# An antibody Fv at the surface of a DUF3828 protein

The starting design was an antibody Fv set against a DUF3828 domain-containing protein from Enterobacteriaceae.

Target: MAGHSDPIERAVKFNSWYVNQINKDIFPITDGNEIDKYVTASTMKKLRHAQDPRYADEEFYEADIFLKAQYVGDDWPQNVTAIAGDTDPVCVNVYIAFGKKKDHIVIDCMVKEDNLWKVQSVSAVEFSRNLTIPN

Starting design: VH: EVQLVESGGGLVQPDGSLRLSCAVSGYIVTSEDFMNWIRQAPGKGLEWVASVFDGGDEAYNPSVKGRITISRDDSKNTFYLQMNSLRAEDTAVYYCARQEVEDSGSFIAVWGQGTLVTVSS VL: DIQLTQSPSSLSASVGDRVTITCRASQSVSKNFLIYFNWYQQKPGKAPKLLIYAEDRLDSGVPSRFSGSGSGTDFTLTISSLQPEDFATYYCQQIYFNKSTFGQGTKVEIK

Folding the sequences together gives this model.
Amino acid sequence: MAGHSDPIERAVKFNSWYVNQINKDIFPITDGNEIDKYVTASTMKKLRHAQDPRYADEEFYEADIFLKAQYVGDDWPQNVTAIAGDTDPVCVNVYIAFGKKKDHIVIDCMVKEDNLWKVQSVSAVEFSRNLTIPN
Amino acid sequence: EVQLVESGGGLVQPDGSLRLSCAVSGYIVTSEDFMNWIRQAPGKGLEWVASVFDGGDEAYNPSVKGRITISRDDSKNTFYLQMNSLRAEDTAVYYCARQEVEDSGSFIAVWGQGTLVTVSS
Amino acid sequence: DIQLTQSPSSLSASVGDRVTITCRASQSVSKNFLIYFNWYQQKPGKAPKLLIYAEDRLDSGVPSRFSGSGSGTDFTLTISSLQPEDFATYYCQQIYFNKSTFGQGTKVEIK
Repeated sequence: MAGHSDPIERAVKFNSWYVNQINKDIFPITDGNEIDKYVTASTMKKLRHAQDPRYADEEFYEADIFLKAQYVGDDWPQNVTAIAGDTDPVCVNVYIAFGKKKDHIVIDCMVKEDNLWKVQSVSAVEFSRNLTIPN
Repeated sequence: EVQLVESGGGLVQPDGSLRLSCAVSGYIVTSEDFMNWIRQAPGKGLEWVASVFDGGDEAYNPSVKGRITISRDDSKNTFYLQMNSLRAEDTAVYYCARQEVEDSGSFIAVWGQGTLVTVSS
Repeated sequence: DIQLTQSPSSLSASVGDRVTITCRASQSVSKNFLIYFNWYQQKPGKAPKLLIYAEDRLDSGVPSRFSGSGSGTDFTLTISSLQPEDFATYYCQQIYFNKSTFGQGTKVEIK
């Protein structure tokens, strides 16, 4: 089975790639288009619109949309793990934990676009004290 | 009003160790502040050293990783910088610095007065 | 690695002059996405002091003669009419996902 045909494997691959890009000072939303392999076109259109200075005052993200955090923990790039999954009528939901403690968890809504599993949206499992993270 | 007071600086031999402290006072209690150590070598610019976040997550400048450890003790309202295997290039004034995070910005809002660390050769 | 390059490294100016300092970031700033840009002032023997955060917003109590502009990778600090208390060193800063980088500084000296 090819790796991109499994939504769990794709979600892990995306999050591992994404957090490691951030750690290397590469911001995937603005730096190139490699993220388009992992994230749906509709989501990328929204995020690139929010990046545009003409619309900067219309949309703010108080945490990174994919990591649901204002920082990257030092041990996150080496510790990205799928810990659970479920399915609803829209998504295959994959629960991704960051760090050795596995206490920072996001939920990737995976959908199939052009025969590839891609991230449509990301929800937080729990709130940090100063962050409001959409479920 | 918030004040940050660093202590523990001084003269140390190469390959030696030193622990800096940052006592926080006047602080309105939140556990969401990001605390930083930022250093400045004599006659040079500012260099970020380390940060500690709510929940104990840490980040380090690669130049000091493995030699320097940041920590917090919330019960004492104090932050620490443990410095090991010190080198001449670690000679600097070390500032404790409170980073604030808002919906439109993140910045160092409060700085301590600094404490001088001198690594003699 | 993220690098911030300030220009000039130093300048001499008279009271009343318009002063412009630039900073170029190797990684684009995006305040909507946790990539922030700030300016600080430091006088000899003192800790730095925040001047401008979020690229162009003055910190409380900072005189209106200070302004910030720019976006993406190129930023400017302007002092519209230099005052005696403005002779100092100025630093740009980028905060990128909790990692902080400072420019090398620009020293503004009396002519």

The light chain made most of the contacts. Its CDR-L1 lay across target F27, Q51 and Y61, while CDR-L3 covered target I22, D25 and D64. Heavy-chain F53 and D57 met target Y71. Numbering runs sequentially along each chain.

Nothing here was measured: the structures were predicted, and each mutation's effect was judged from the modelled interface. Every round began from the parent, the best design up to that point.

## CDR-L3 and CDR-H2 around target Y71

Round 1 made light-chain N98S, replacing an asparagine that only grazed target Q70 and Y71. The design ranked higher and became the parent. Serine hydrogen-bonded to the backbone of target Q70, perhaps because its shorter side chain fitted closer in. Heavy-chain D54 and D57 also gained hydrogen bonds, to target Y71 and W76 respectively.

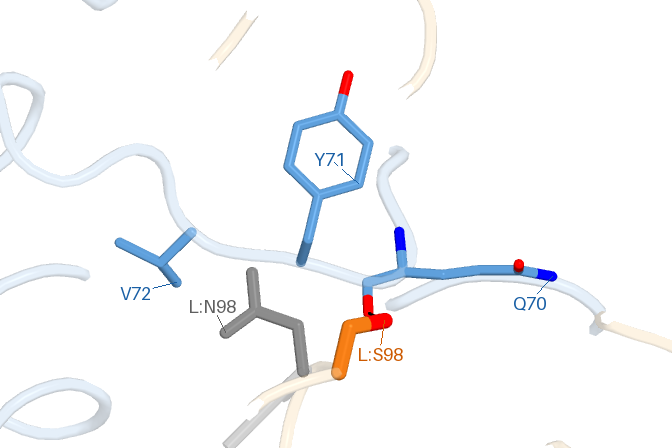
Light-chain N98S, with the old side chain gray, the new one orange, and target Q70, Y71 and V72 blue. Here and below, any dashes link polar atoms that lie close in one sampled model; the text follows the consensus of the predictions, so the two can differ.

Round 2 combined heavy-chain F53R with light-chain S98P, changing a ring that rested on target Y71 and the serine bonded to target Q70. The predicted loss was large, and the Fv could no longer be placed reliably. Losing either the ring or the hydroxyl could have been responsible.

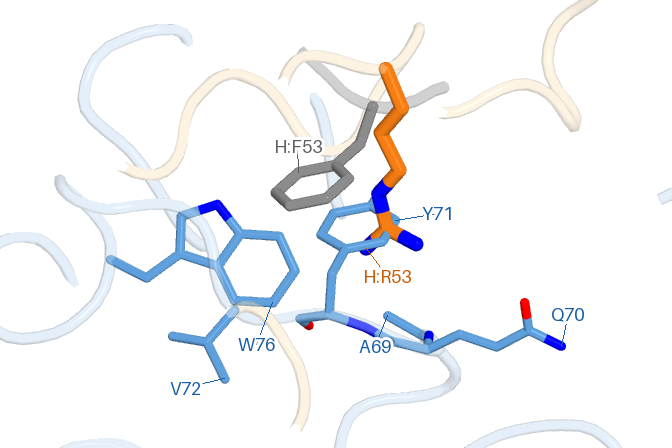
Heavy-chain F53R laid onto the parent's pose, near target Q70, Y71 and W76.

In round 3, heavy-chain D54P replaced an aspartate that touched target Y71 and hydrogen-bonded to it through both side chain and backbone. Predicted affinity rose, and the mutation was kept. Proline preserved the packing and the backbone bond, and may have stiffened the loop in a useful shape.

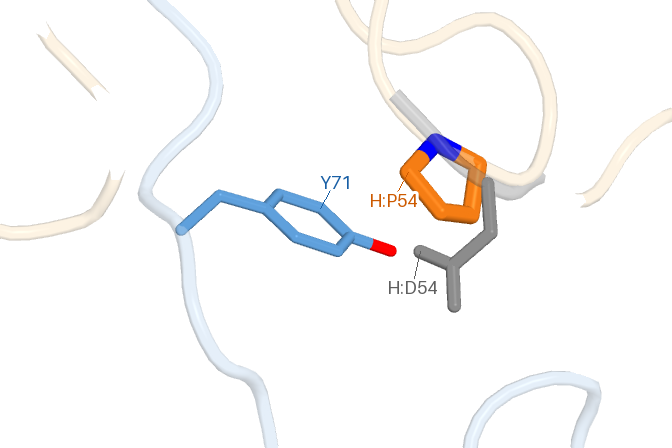
Heavy-chain D54P beside target Y71.

Round 4 tried heavy-chain F53L, again removing the ring against target Y71. This variant ranked far lower. Leucine still reached the tyrosine, but heavy-chain D57 no longer lay against it, and heavy-chain Y60 lost its backbone bond to target D74. A flat aromatic face probably seated this region better than a branched side chain.

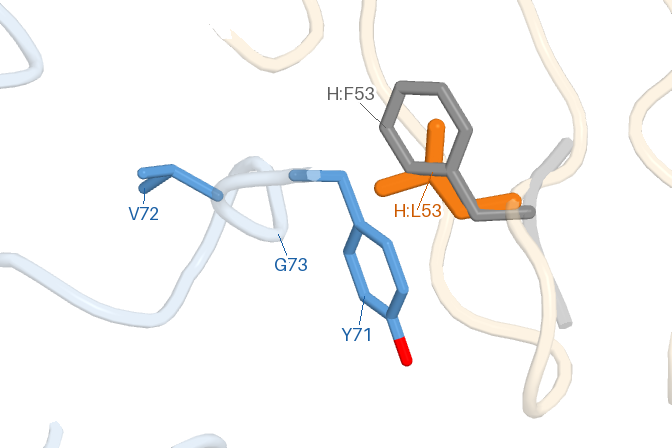
Heavy-chain F53L with target Y71, V72 and G73.

## The light chain around target F27

Round 5 introduced light-chain F97P, where phenylalanine had contacted target I22, F27, D64 and Y71. It was predicted to destabilize the complex severely. Proline retained target I22 and Y71 and made a backbone bond with V72, but the pose shifted and neighbouring contacts fell away. Proline was probably too small to span the site.

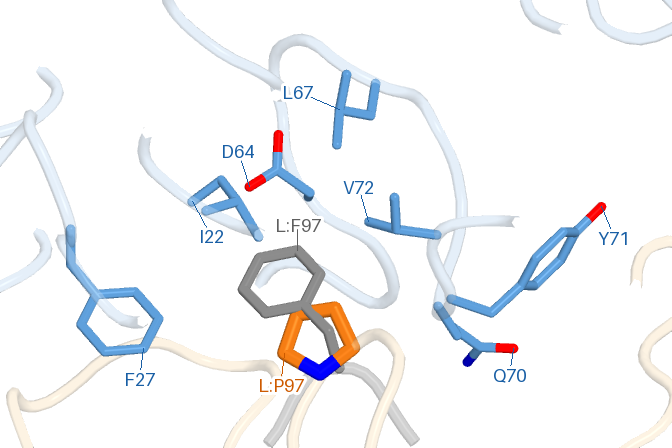
Light-chain F97P among target I22, F27, D64 and Y71.

Round 6, light-chain F33L, changed a ring lying against target F27, I29, T30 and Q51. The ranking hardly moved, so the parent stayed. Leucine kept only the Q51 contact, suggesting that the ring contributed little, although new hydrogen bonds from CDR-L3 may have compensated.

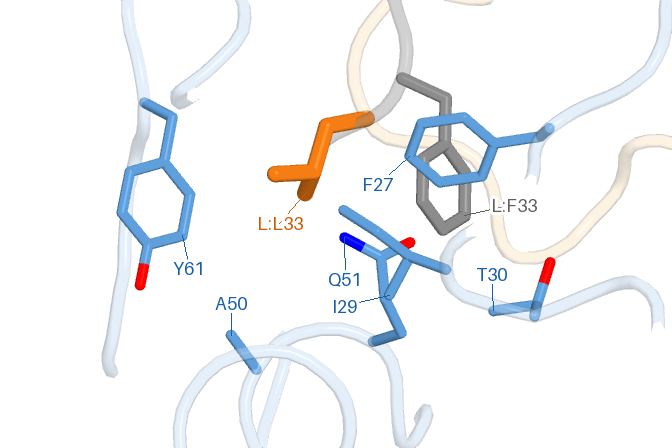
Light-chain F33L near target F27, I29, T30 and Q51.

## CDR-H2 and the light-chain loops

Round 7 made heavy-chain F53L/Y60I, at the ring on target Y71 and a tyrosine whose backbone bonded to target D74. The pair was predicted to bind much more weakly. Both contacts survived, so they explained little, but F53L alone had already produced a large predicted loss.

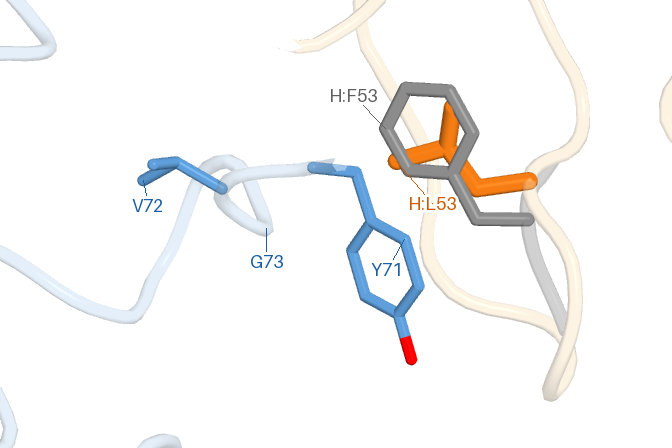
Heavy-chain F53L, from the paired mutation, beside target Y71, V72 and G73.

Round 8 joined heavy-chain D57M/D103L to light-chain S98F. Heavy-chain D57 had touched target Y71 and bonded to W76, both aspartates sat near target acids, and the serine bonded to target Q70. The design ranked far lower, with no dependable pose. Any relief of charge repulsion was presumably outweighed by lost hydrogen bonds or added bulk.

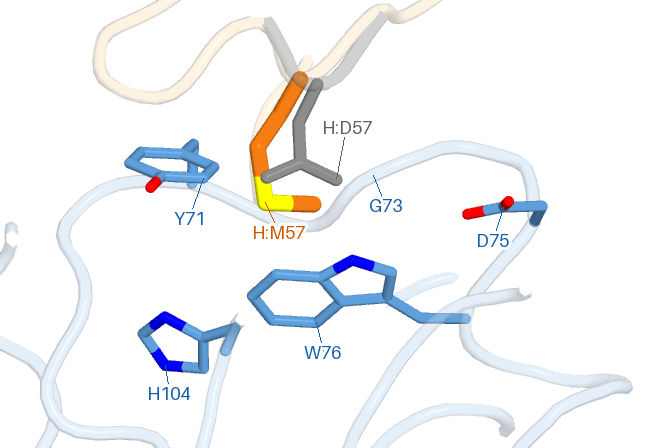
Heavy-chain D57M laid onto the parent's pose, near target Y71, D75 and W76.

Round 9 paired heavy-chain G55R with light-chain F33G. The old glycine's backbone had bonded to target K101, and the ring had covered the patch around target F27 and Q51. A predicted gain made this the parent. Arginine kept the bond and reached target F127, while the new glycine scarcely met the target. Light-chain K99 gained a hydrogen bond to target N23 and a salt bridge to D74. Neither mutation could be credited alone, but the ring again looked dispensable.

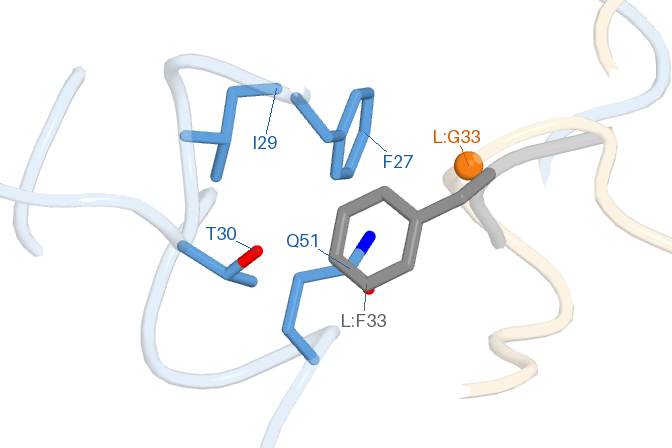
Light-chain F33G with target F27, I29, T30 and Q51.

In round 10, heavy-chain P54Y and light-chain S30E replaced the proline on target Y71 and a serine bonded to target Q51. Predicted affinity fell sharply. The Fv adopted a different pose, with the tyrosine against target P7, T87, V92 and W117 and the glutamate lacking a stable partner. Either larger side chain may have fitted the original site poorly.

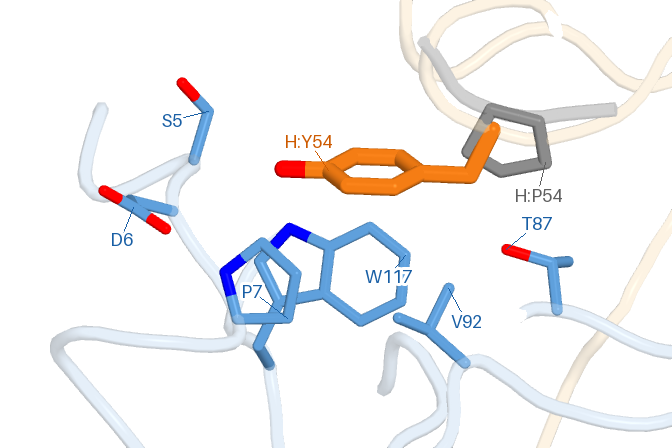
Heavy-chain P54Y near target P7, T87, V92 and W117, with the parent laid onto the new pose.

## The light chain from target D64 to D74

Round 11 made light-chain L34M/F97Y. Leucine had touched target A63, D64 and Q70, and phenylalanine target I22, F27, D64 and Y71. The pair was predicted to stabilize the complex and was carried forward. Methionine kept leucine's partners, while tyrosine traded target F27 for V72 and hydrogen-bonded to D64. Offering that carboxylate a hydroxyl plausibly helped, though the mutations were not separated.

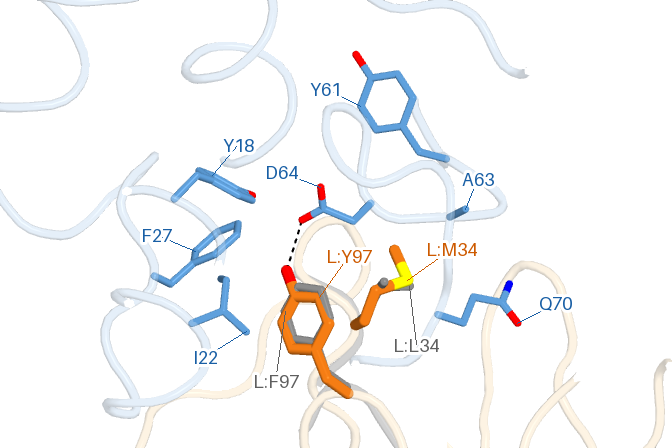
Light-chain L34M/F97Y among target I22, A63, D64 and Q70.

Round 12 tried light-chain S98T/K99N. Serine had contacted target Q70 and Y71, and lysine had bonded to target N23 and D74. A large predicted loss followed, and no convincing pose emerged. Threonine's methyl may have crowded the site, or the missing positive charge may have mattered.

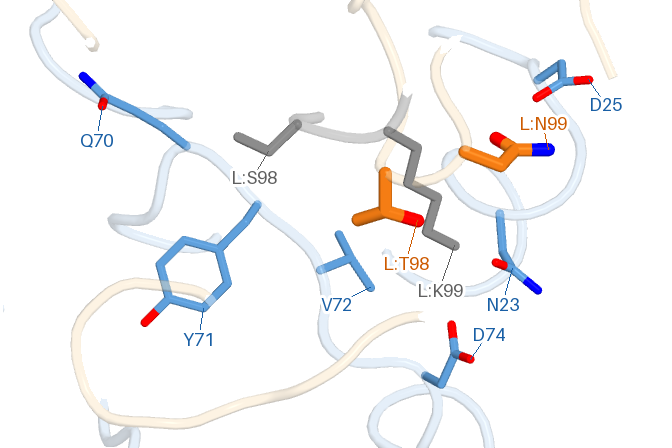
Light-chain S98T/K99N laid onto the parent's pose, near target N23, Q70, Y71 and D74.

## The edges near target K101 and D25

In round 13, heavy-chain R55F replaced the arginine whose backbone bonded to target K101. The variant ranked lower. Phenylalanine lost that bond and merely brushed target R129 and P134, probably leaving a hydrophobic ring exposed.

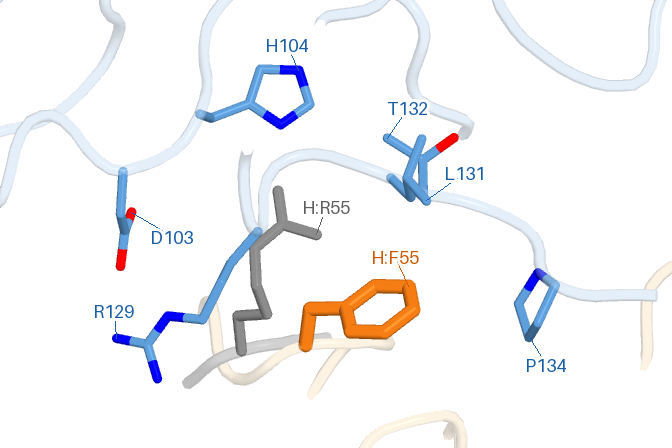
Heavy-chain R55F near target R129 and P134.

Round 14 made light-chain Q27R, at a glutamine in faint contact with target D25, F27 and D31. Predicted affinity was essentially unchanged, and the parent stayed. Arginine lay against target F27 and formed a salt bridge with D31, but such surface pairs often barely repay the cost of shedding water.

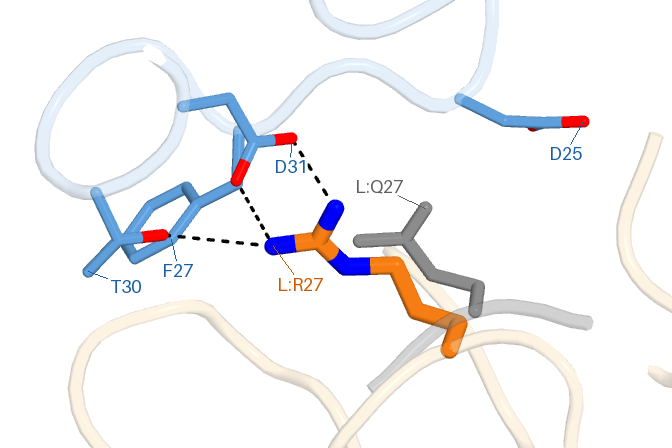
Light-chain Q27R with target D25, F27 and D31.

Round 15, heavy-chain R55N, returned to the residue bonded through its backbone to target K101. It ranked level with the parent and was not adopted. Asparagine preserved the bond, suggesting that arginine's charge and length were unnecessary.

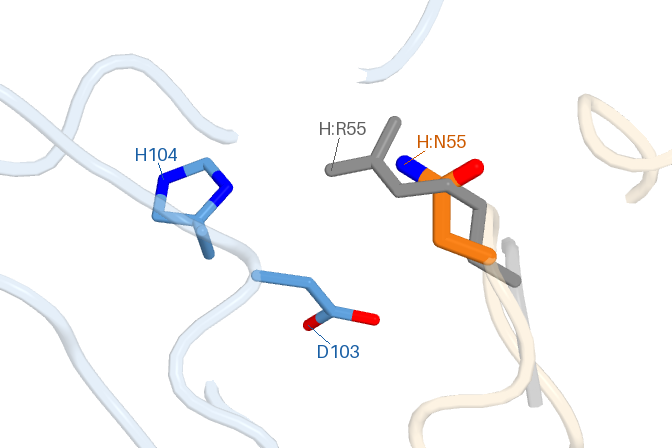
Heavy-chain R55N beside target D103 and H104.

Round 16 combined heavy-chain G56D/E58T with light-chain Y96F. The glycine and glutamate had made backbone bonds to target K101 and D74 respectively, and the tyrosine had touched target I22 and D25 and bonded to the I22 backbone. The design was predicted to bind more tightly and was kept. Aspartate only skimmed target K101, threonine retained the D74 bond, and phenylalanine gave up its predecessor's hydrogen bond but added target I26. Heavy-chain D57 gained a salt bridge to target K101. That bridge or the added nonpolar contact may have helped, but no single mutation was isolated.

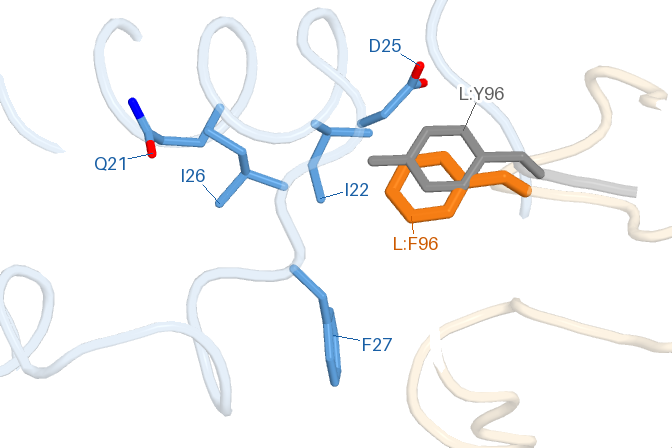
Light-chain Y96F among target I22, D25, I26 and F27.

## The interface as a whole

Round 16 gave the best design, which ranked far higher than the start. It carried heavy-chain D54P/G55R/G56D/E58T and light-chain F33G/L34M/Y96F/F97Y/N98S.

Final design: VH: EVQLVESGGGLVQPDGSLRLSCAVSGYIVTSEDFMNWIRQAPGKGLEWVASVFPRDDTAYNPSVKGRITISRDDSKNTFYLQMNSLRAEDTAVYYCARQEVEDSGSFIAVWGQGTLVTVSS VL: DIQLTQSPSSLSASVGDRVTITCRASQSVSKNGMIYFNWYQQKPGKAPKLLIYAEDRLDSGVPSRFSGSGSGTDFTLTISSLQPEDFATYYCQQIFYSKSTFGQGTKVEIK

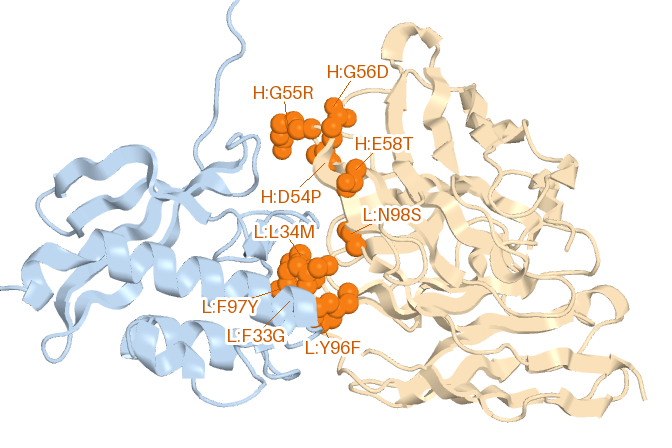
The whole final complex, with the target pale blue, the binder pale orange, and side chains that differ from the start as orange spheres.

The predictions favored a binder that enclosed target Y71, with an aromatic ring at heavy-chain 53, proline at heavy-chain 54 and a small hydrogen-bonding serine at light-chain 98. Over target I22 they favored rings at light-chain 96 and 97, the latter offering a hydroxyl to target D64. The best design also retained heavy-chain D57 against target W76 and K101, and light-chain K99 against target D74, although neither was tested alone.

There was more freedom at the edges: light-chain 33 needed no ring, an extra salt bridge from light-chain 27 brought no clear gain, and heavy-chain 55 accepted arginine or asparagine more readily than phenylalanine. The predictions argued most strongly against removing the rings at heavy-chain 53 and light-chain 97, and against combinations that replaced light-chain S98 or put larger side chains at heavy-chain 54 and light-chain 30.